# Nanobody mutants against a DUF2007 domain

The target is a DUF2007 domain-containing protein from Alphaproteobacteria.

Target sequence: MKVIKKMHNQQEAKIIVGFLNANDVDAELLDGAMNSVLPVGTGVRIAVPDDQESKALSLLAEAENGGMASDA

Starting nanobody, numbered sequentially along the chain: QVQLVESGGGLVQAGGSLRLSCAVSGRTDSISWLGWFRQAPGKEREFVATISWSRRIPLYADSVKGRFTISRDTAKNMVFLQMNSLKIEDTALYYCAVSLSPGLLSALRAENYDYWGQGTQVTVSS

Every structure and binding effect described here is a computational prediction rather than a measurement.

## CDR3 at Glu12 and Ile15

The first mutant changes the binder's Gly103 to Phe, Leu108 to Phe and Arg109 to Gly. Gly103 grazes the target's Glu64, Leu108 rests on its Glu12 and Ile15, and Arg109 forms a salt bridge with that Glu12. With these mutations applied, predicted binding is reduced, and the starting design remains the template. No reliable pose emerges. Removing the charge pair and adding two bulky rings could each be responsible.

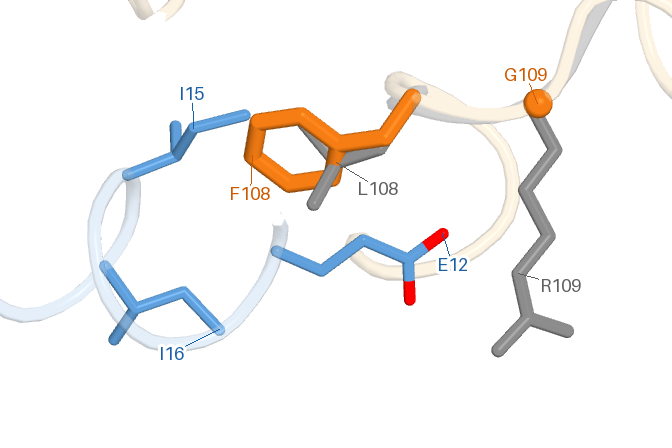
Leu108 to Phe and Arg109 to Gly, overlaid on the template's pose near target Glu12, Ile15 and Ile16, with old side chains gray, new ones orange and target residues blue. Dashes in these pictures mark polar contacts in a single prediction; the description keeps to bonds found in a majority of the models.

## CDR1 and CDR2 at the Gly66 loop

Next come Ser30 to Met, Ser32 to Leu and Ser52 to Leu. Ser30 has no steady partner, Ser32 brushes the target's Gly66 and Gly67, and Ser52 sits against that Gly66. When evaluated, the set hurts predicted binding. The mutant cannot be placed with confidence, perhaps because leucines crowd a loop that lies close to the binder.

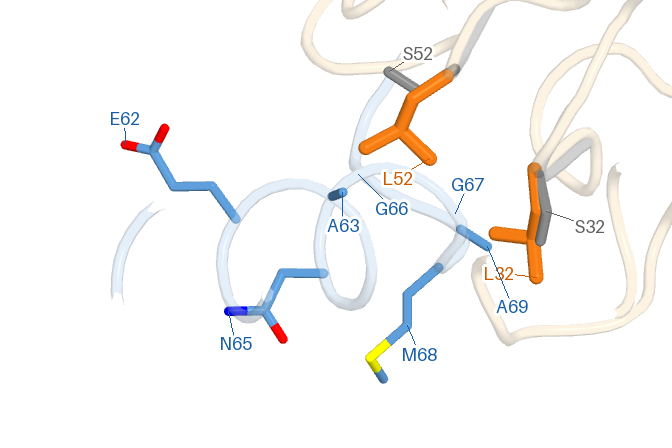
Ser52 to Leu and Ser32 to Leu, overlaid on the template's pose beside target Asn65 to Met68.

Ser52 to Ala and Arg55 to Lys alter two residues that both lie against the target's Gly66. Assuming the binder acquires them, the complex is expected to be more stable, and this mutant becomes the template. Ala52 only skims the target's Gly66 and Gly67, while Lys55 forms a salt bridge with its Glu62. The new charge pair may help, although neither mutation is tested alone.

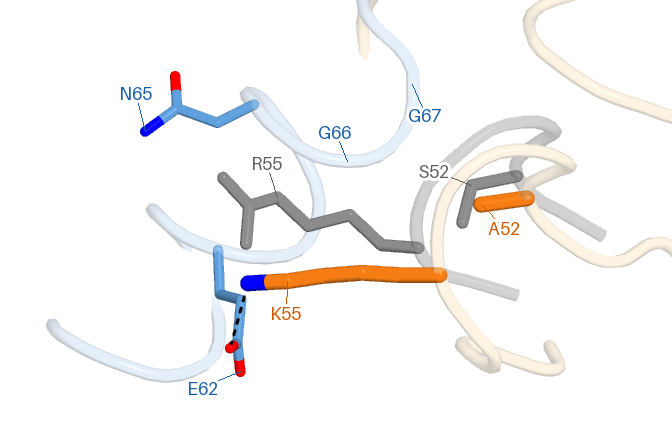
Arg55 to Lys and Ser52 to Ala, with target Glu62, Gly66 and Gly67.

## The helical face and its margins

Pro58 to Leu, Leu104 to Ala and Arg109 to Lys are combined. Pro58 grazes the target's Phe19 and Arg109 pairs with its Glu12. Leu104 packs against the target's Ile16 and Glu64, with a backbone hydrogen bond to the latter. With these changes, modelled binding is reduced. Lys109 keeps its salt bridge, but Lys55 loses its own, and Ala104 packs only against the target's Ala63. The binder's Leu105 gains contact with the target's Met7 and Ile16, apparently too little to compensate.

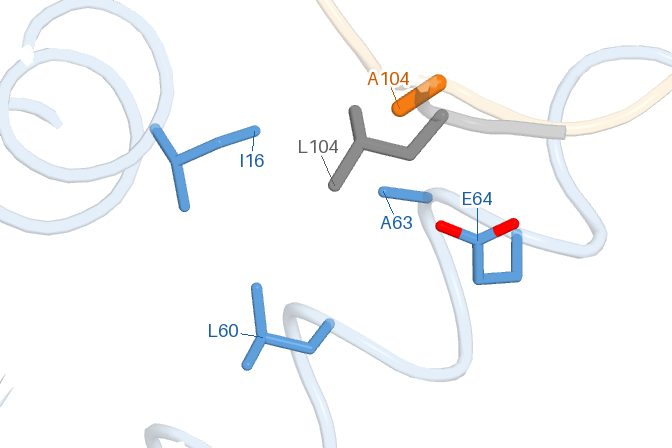
Leu104 to Ala, with target Ile16, Leu60, Ala63 and Glu64.

Ser54 to Gly and Ala110 to Glu affect one residue that brushes the target's Gly66 and Met68 and another with no steady contact. The pair neither helps nor hurts computed binding, and the template stays. Gly54 remains marginal and Glu110 finds no partner, which probably explains the indifference.

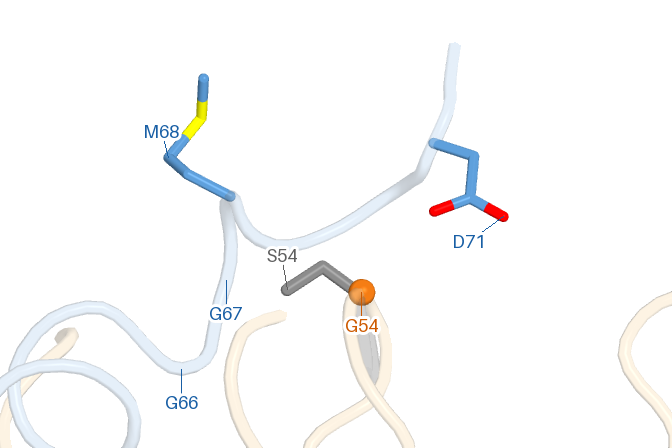
Ser54 to Gly, with target Gly66, Gly67 and Met68.

Another mutant carries Lys55 to Asn, Pro102 to Trp and Leu108 to Tyr. The old residues meet the target at Glu62, at Met68, and at Glu12 and Ile15, respectively. Should the binder acquire all three, the complex is predicted to be far less stable. It has no dependable pose. Asparagine cannot form the salt bridge, and either large ring may fit poorly.

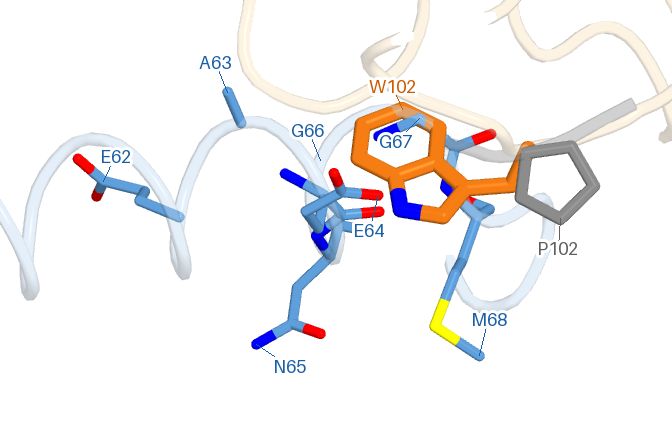
Pro102 to Trp, overlaid on the template's pose near target Glu62 to Met68.

Ile57 to Ala, Leu108 to Ala and Arg109 to Lys follow. Ile57 lies on the target's Phe19, Glu62 and Ala63, while the other two cover its Glu12 and Ile15. With these applied, predicted binding falls sharply, and the pose becomes uncertain. The two alanines probably strip nonpolar surface from separate patches at once.

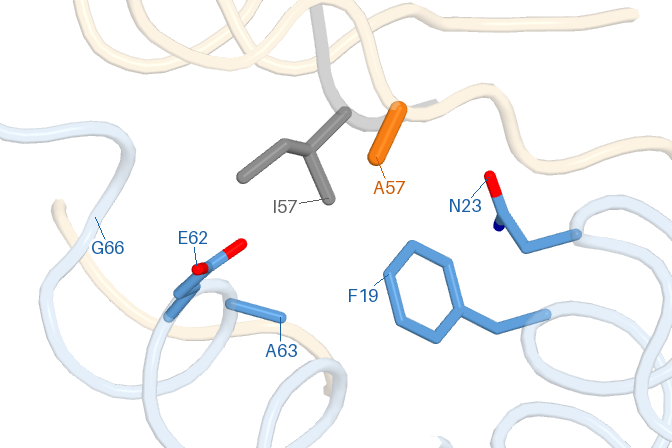
Ile57 to Ala, with target Phe19, Glu62 and Ala63.

## The rim facing the target's tail

Asp29 to Val and Ile31 to Trp replace CDR1 residues without lasting target contacts. Evaluation shows no predicted help or harm, so neither is kept. Val29 stays clear, and Trp31 only brushes the target's Gly67, Met68 and Ala69. Added hydrophobicity seems to achieve little with so little to bury it against.

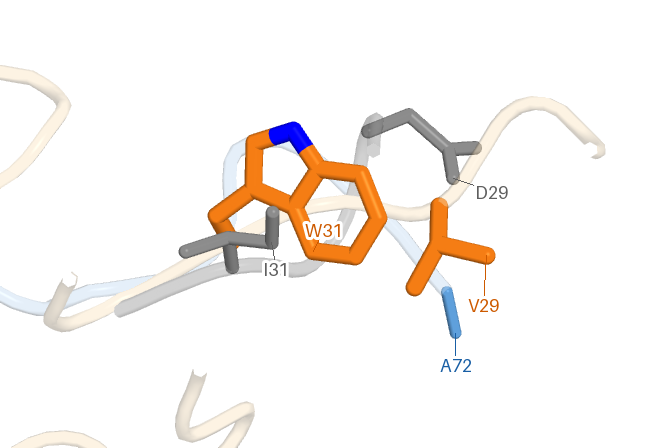
Ile31 to Trp and Asp29 to Val, with target Ala72.

Ser30 to Leu, Lys55 to Arg and Pro58 to Val come together. Ser30 is free of the target, Lys55 pairs with its Glu62, and Pro58 grazes its Phe19. Given these mutations, the modelled complex is about as stable as before, and the template is unchanged. Arg55 trades the salt bridge for packing and a hydrogen bond to the backbone of the target's Asn65. This suggests that the Glu62 pairing is replaceable.

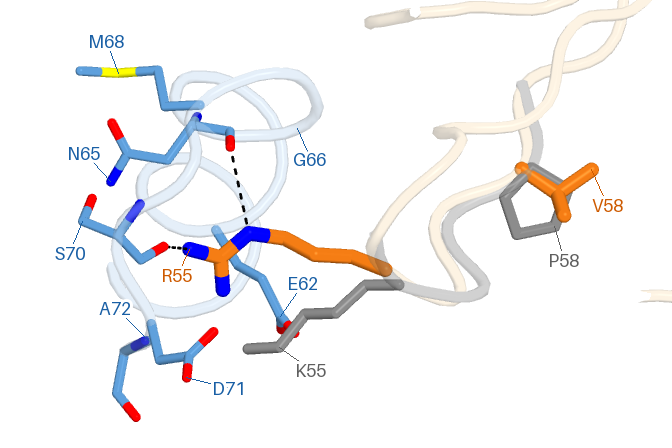
Lys55 to Arg and Pro58 to Val, with target Glu62, Asn65 and Gly66.

## Where the helix runs into the loop

Ser32 to Asp is paired with Leu104 to Gln. Ser32 skims the target's Gly66 and Gly67, and Leu104 lies against its Ile16 and Glu64. With both applied, expected binding is greatly reduced, and no trustworthy pose is found. A polar amide plausibly suits the target's Ile16 poorly, though the aspartate may share the blame.

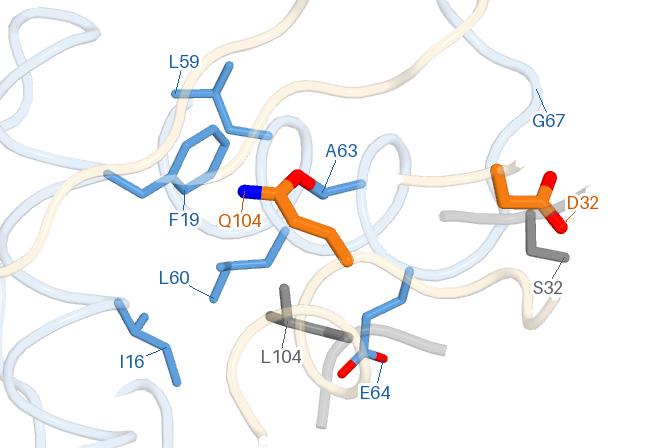
Leu104 to Gln and Ser32 to Asp, with target Ile16, Glu64 and Gly67.

Ser32 to Asp is also tried with Pro102 to Gly, which removes a ring resting on the target's Met68. This combination hurts predicted binding. Asp32 packs against the target's Gly67 and Met68, while Gly102 hardly reaches the loop. Glycine may loosen CDR3, and a negative charge may be unwelcome near the target's acidic residues.

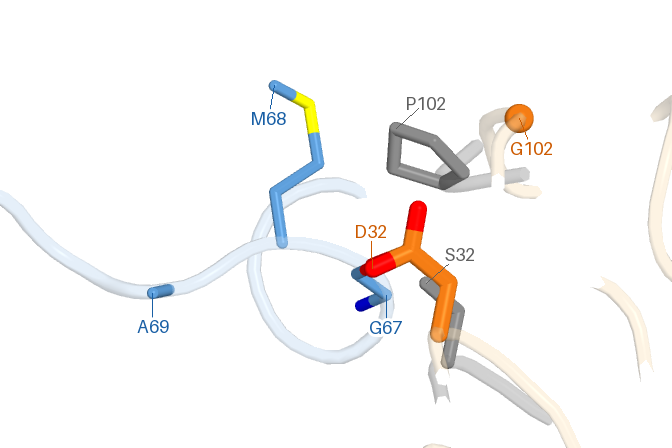
Ser32 to Asp and Pro102 to Gly, with target Gly67, Met68 and Ala69.

Ala52 to His, Ile57 to Trp and Leu108 to Thr span the interface. The old residues meet the target at Gly66 and Gly67, at Phe19, Glu62 and Ala63, and at Glu12 and Ile15, respectively. If the binder takes these on, the complex is predicted to be less stable. His52 hydrogen-bonds to the target's Gly66 backbone and Trp57 extends to its Gly67, but Thr108 keeps only Ile15. The pose shifts, and the framework's Phe47 and Asp62 lose their grip on the target's Ile15 and Lys14. The larger side chains may lever the binder out of place.

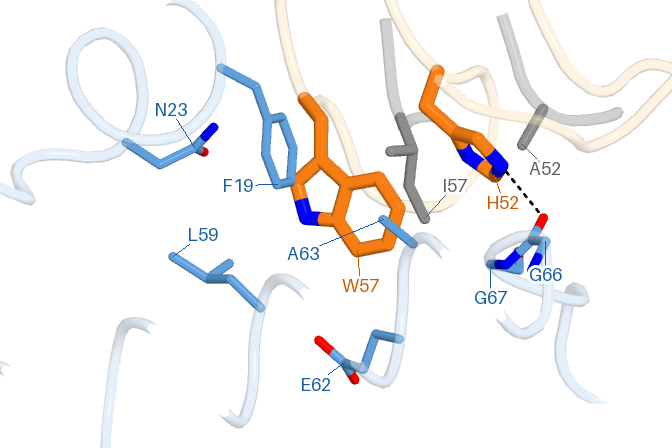
Ile57 to Trp and Ala52 to His, with target Phe19, Glu62, Ala63, Gly66 and Gly67.

Ser32 to Asn, Trp33 to Tyr and Gly103 to Thr alter residues that only lightly touch the target, at Gly66 and Gly67, at Ala63, and at Glu64, respectively. With the three applied, predicted binding is enhanced, making this the new template. Asn32 and Tyr33 pack against the target's Gly66, and Tyr33 hydrogen-bonds to the backbone of its Ala63 and Asn65. The binder's Trp53 and Ser54 also pair backbone to backbone with that Gly66. Thr103 stays marginal. The polar network probably outweighs the packing lost at the binder's Pro102 and Leu104.

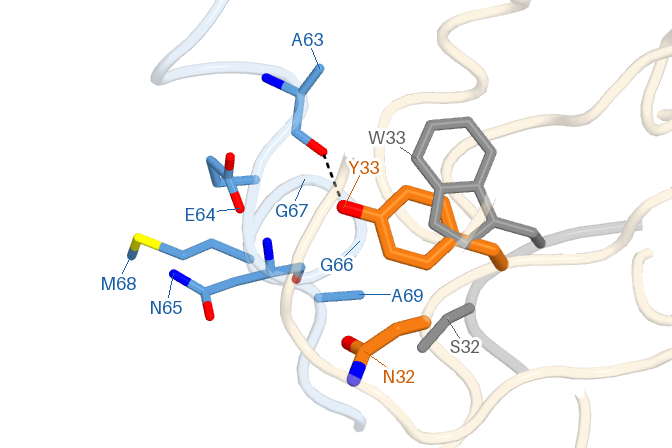
Trp33 to Tyr and Ser32 to Asn, with target Ala63, Asn65 and Gly66.

Pro58 to Ala and Ala107 to Ser accompany a reversion, Thr103 to Gly. Pro58 grazes the target's Phe19, Thr103 grazes its Glu64, and Ala107 has no steady partner. Together they help computed binding, and the mutant becomes the template. Ala58 and Ser107 add no contacts, but Gly103 makes a backbone-to-backbone hydrogen bond with the target's Glu64. The binder's Asn32 and Lys55 gain hydrogen bonds, while Tyr33 and Pro102 lose theirs to the target's Asn65. Glycine may let the backbone settle better, though its effect is not isolated.

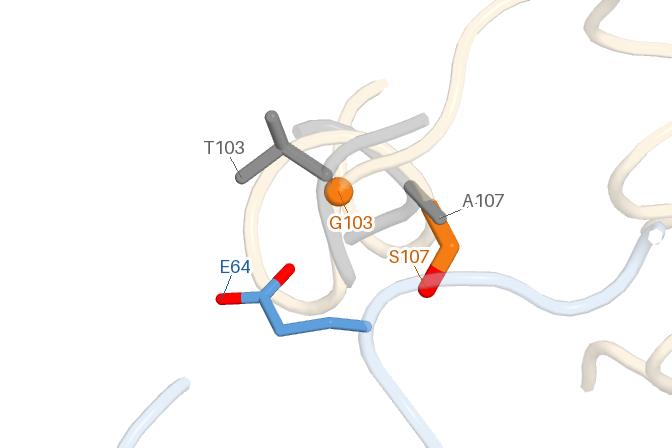
Thr103 to Gly and Ala107 to Ser, with target Glu64.

## The contacts at Glu12, Phe19 and Asn65

Leu108 to Tyr and Arg109 to Asp replace the packing on the target's Ile15 and Glu12 and the salt bridge to that glutamate. Assuming both mutations, the complex is expected to be much less stable. No convincing pose results. Aspartate likely repels the target's Glu12, and tyrosine may be too bulky.

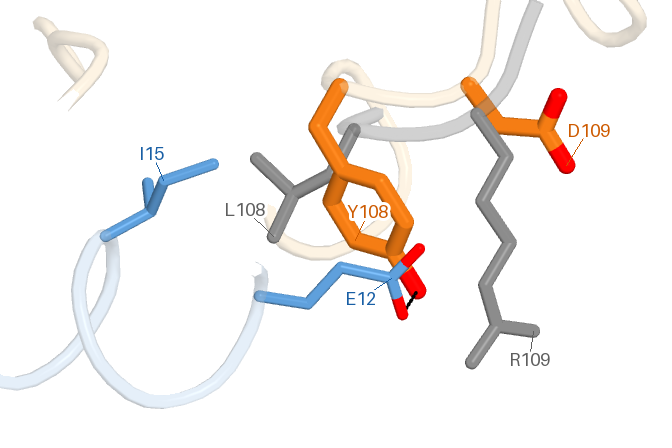
Leu108 to Tyr and Arg109 to Asp, with target Glu12 and Ile15.

Asn32 to Arg is combined with Ile57 to Asn. Asn32 hydrogen-bonds to the target's Asn65 and Gly66, and Ile57 covers its Phe19, Glu62 and Ala63. With these applied, predicted binding drops steeply. Arg32 loses those bonds and rests on the target's Met68. Both Asn57 and Lys55 lose ties to the target's Glu62. The likely causes are a disrupted polar network and an amide placed against the target's Phe19.

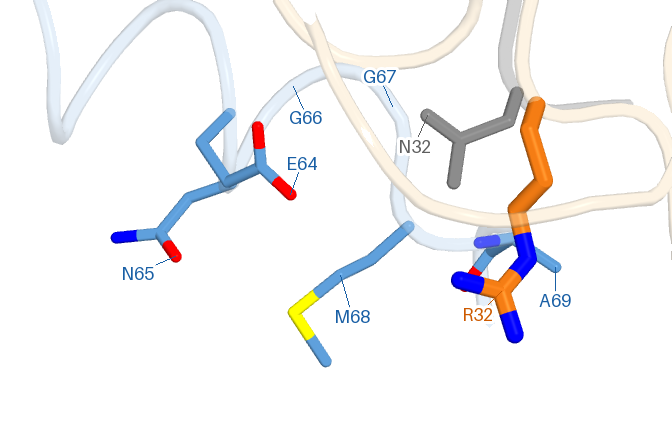
Asn32 to Arg, with target Asn65, Gly66 and Met68.

## The resulting complex

The best design carries Ser32 to Asn, Trp33 to Tyr, Ser52 to Ala, Arg55 to Lys, Pro58 to Ala and Ala107 to Ser. It is predicted to bind far better than the starting nanobody, with a confidently modelled interface.

Final sequence: QVQLVESGGGLVQAGGSLRLSCAVSGRTDSINYLGWFRQAPGKEREFVATIAWSKRIALYADSVKGRFTISRDTAKNMVFLQMNSLKIEDTALYYCAVSLSPGLLSSLRAENYDYWGQGTQVTVSS

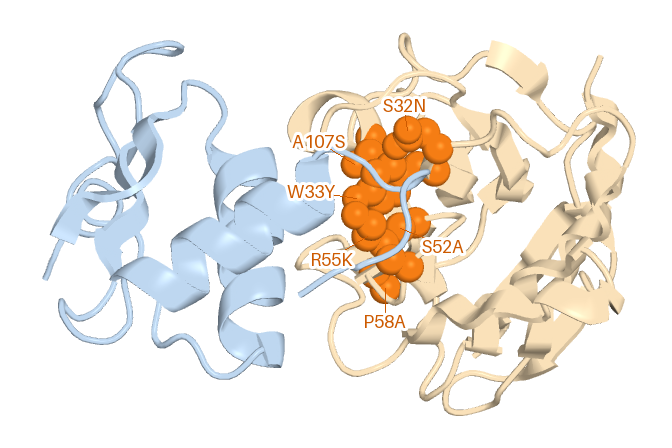
The whole final complex, with the target pale blue, the binder pale orange and side chains that differ from the start as orange spheres.

## What the target asks of a binder

The predictions favor medium-sized aliphatic side chains on the target's helical face: binder Ile57 on Phe19, Leu104 on Ile16 and Leu108 on Ile15. Every mutant that replaces one of these fares worse, although always in the company of other mutations. The binder's Phe47, Leu59 and Leu105 complete this nonpolar surface but are untested.

Positive charge is favored opposite the target's glutamates, with Arg109 at Glu12 and Lys55 at Glu62, though arginine also appears workable at binder position 55.

The target's stretch from Ala63 to Met68 offers exposed backbone. The models favor hydrogen-bonding side chains there, the binder's Asn32 and Tyr33, and small residues at positions 52 and 103 that allow a close approach. They argue against bulk at 52, charge at 32, acid at 109 and replacing Pro102, while extra hydrophobicity at 29 to 31 brings no predicted gain.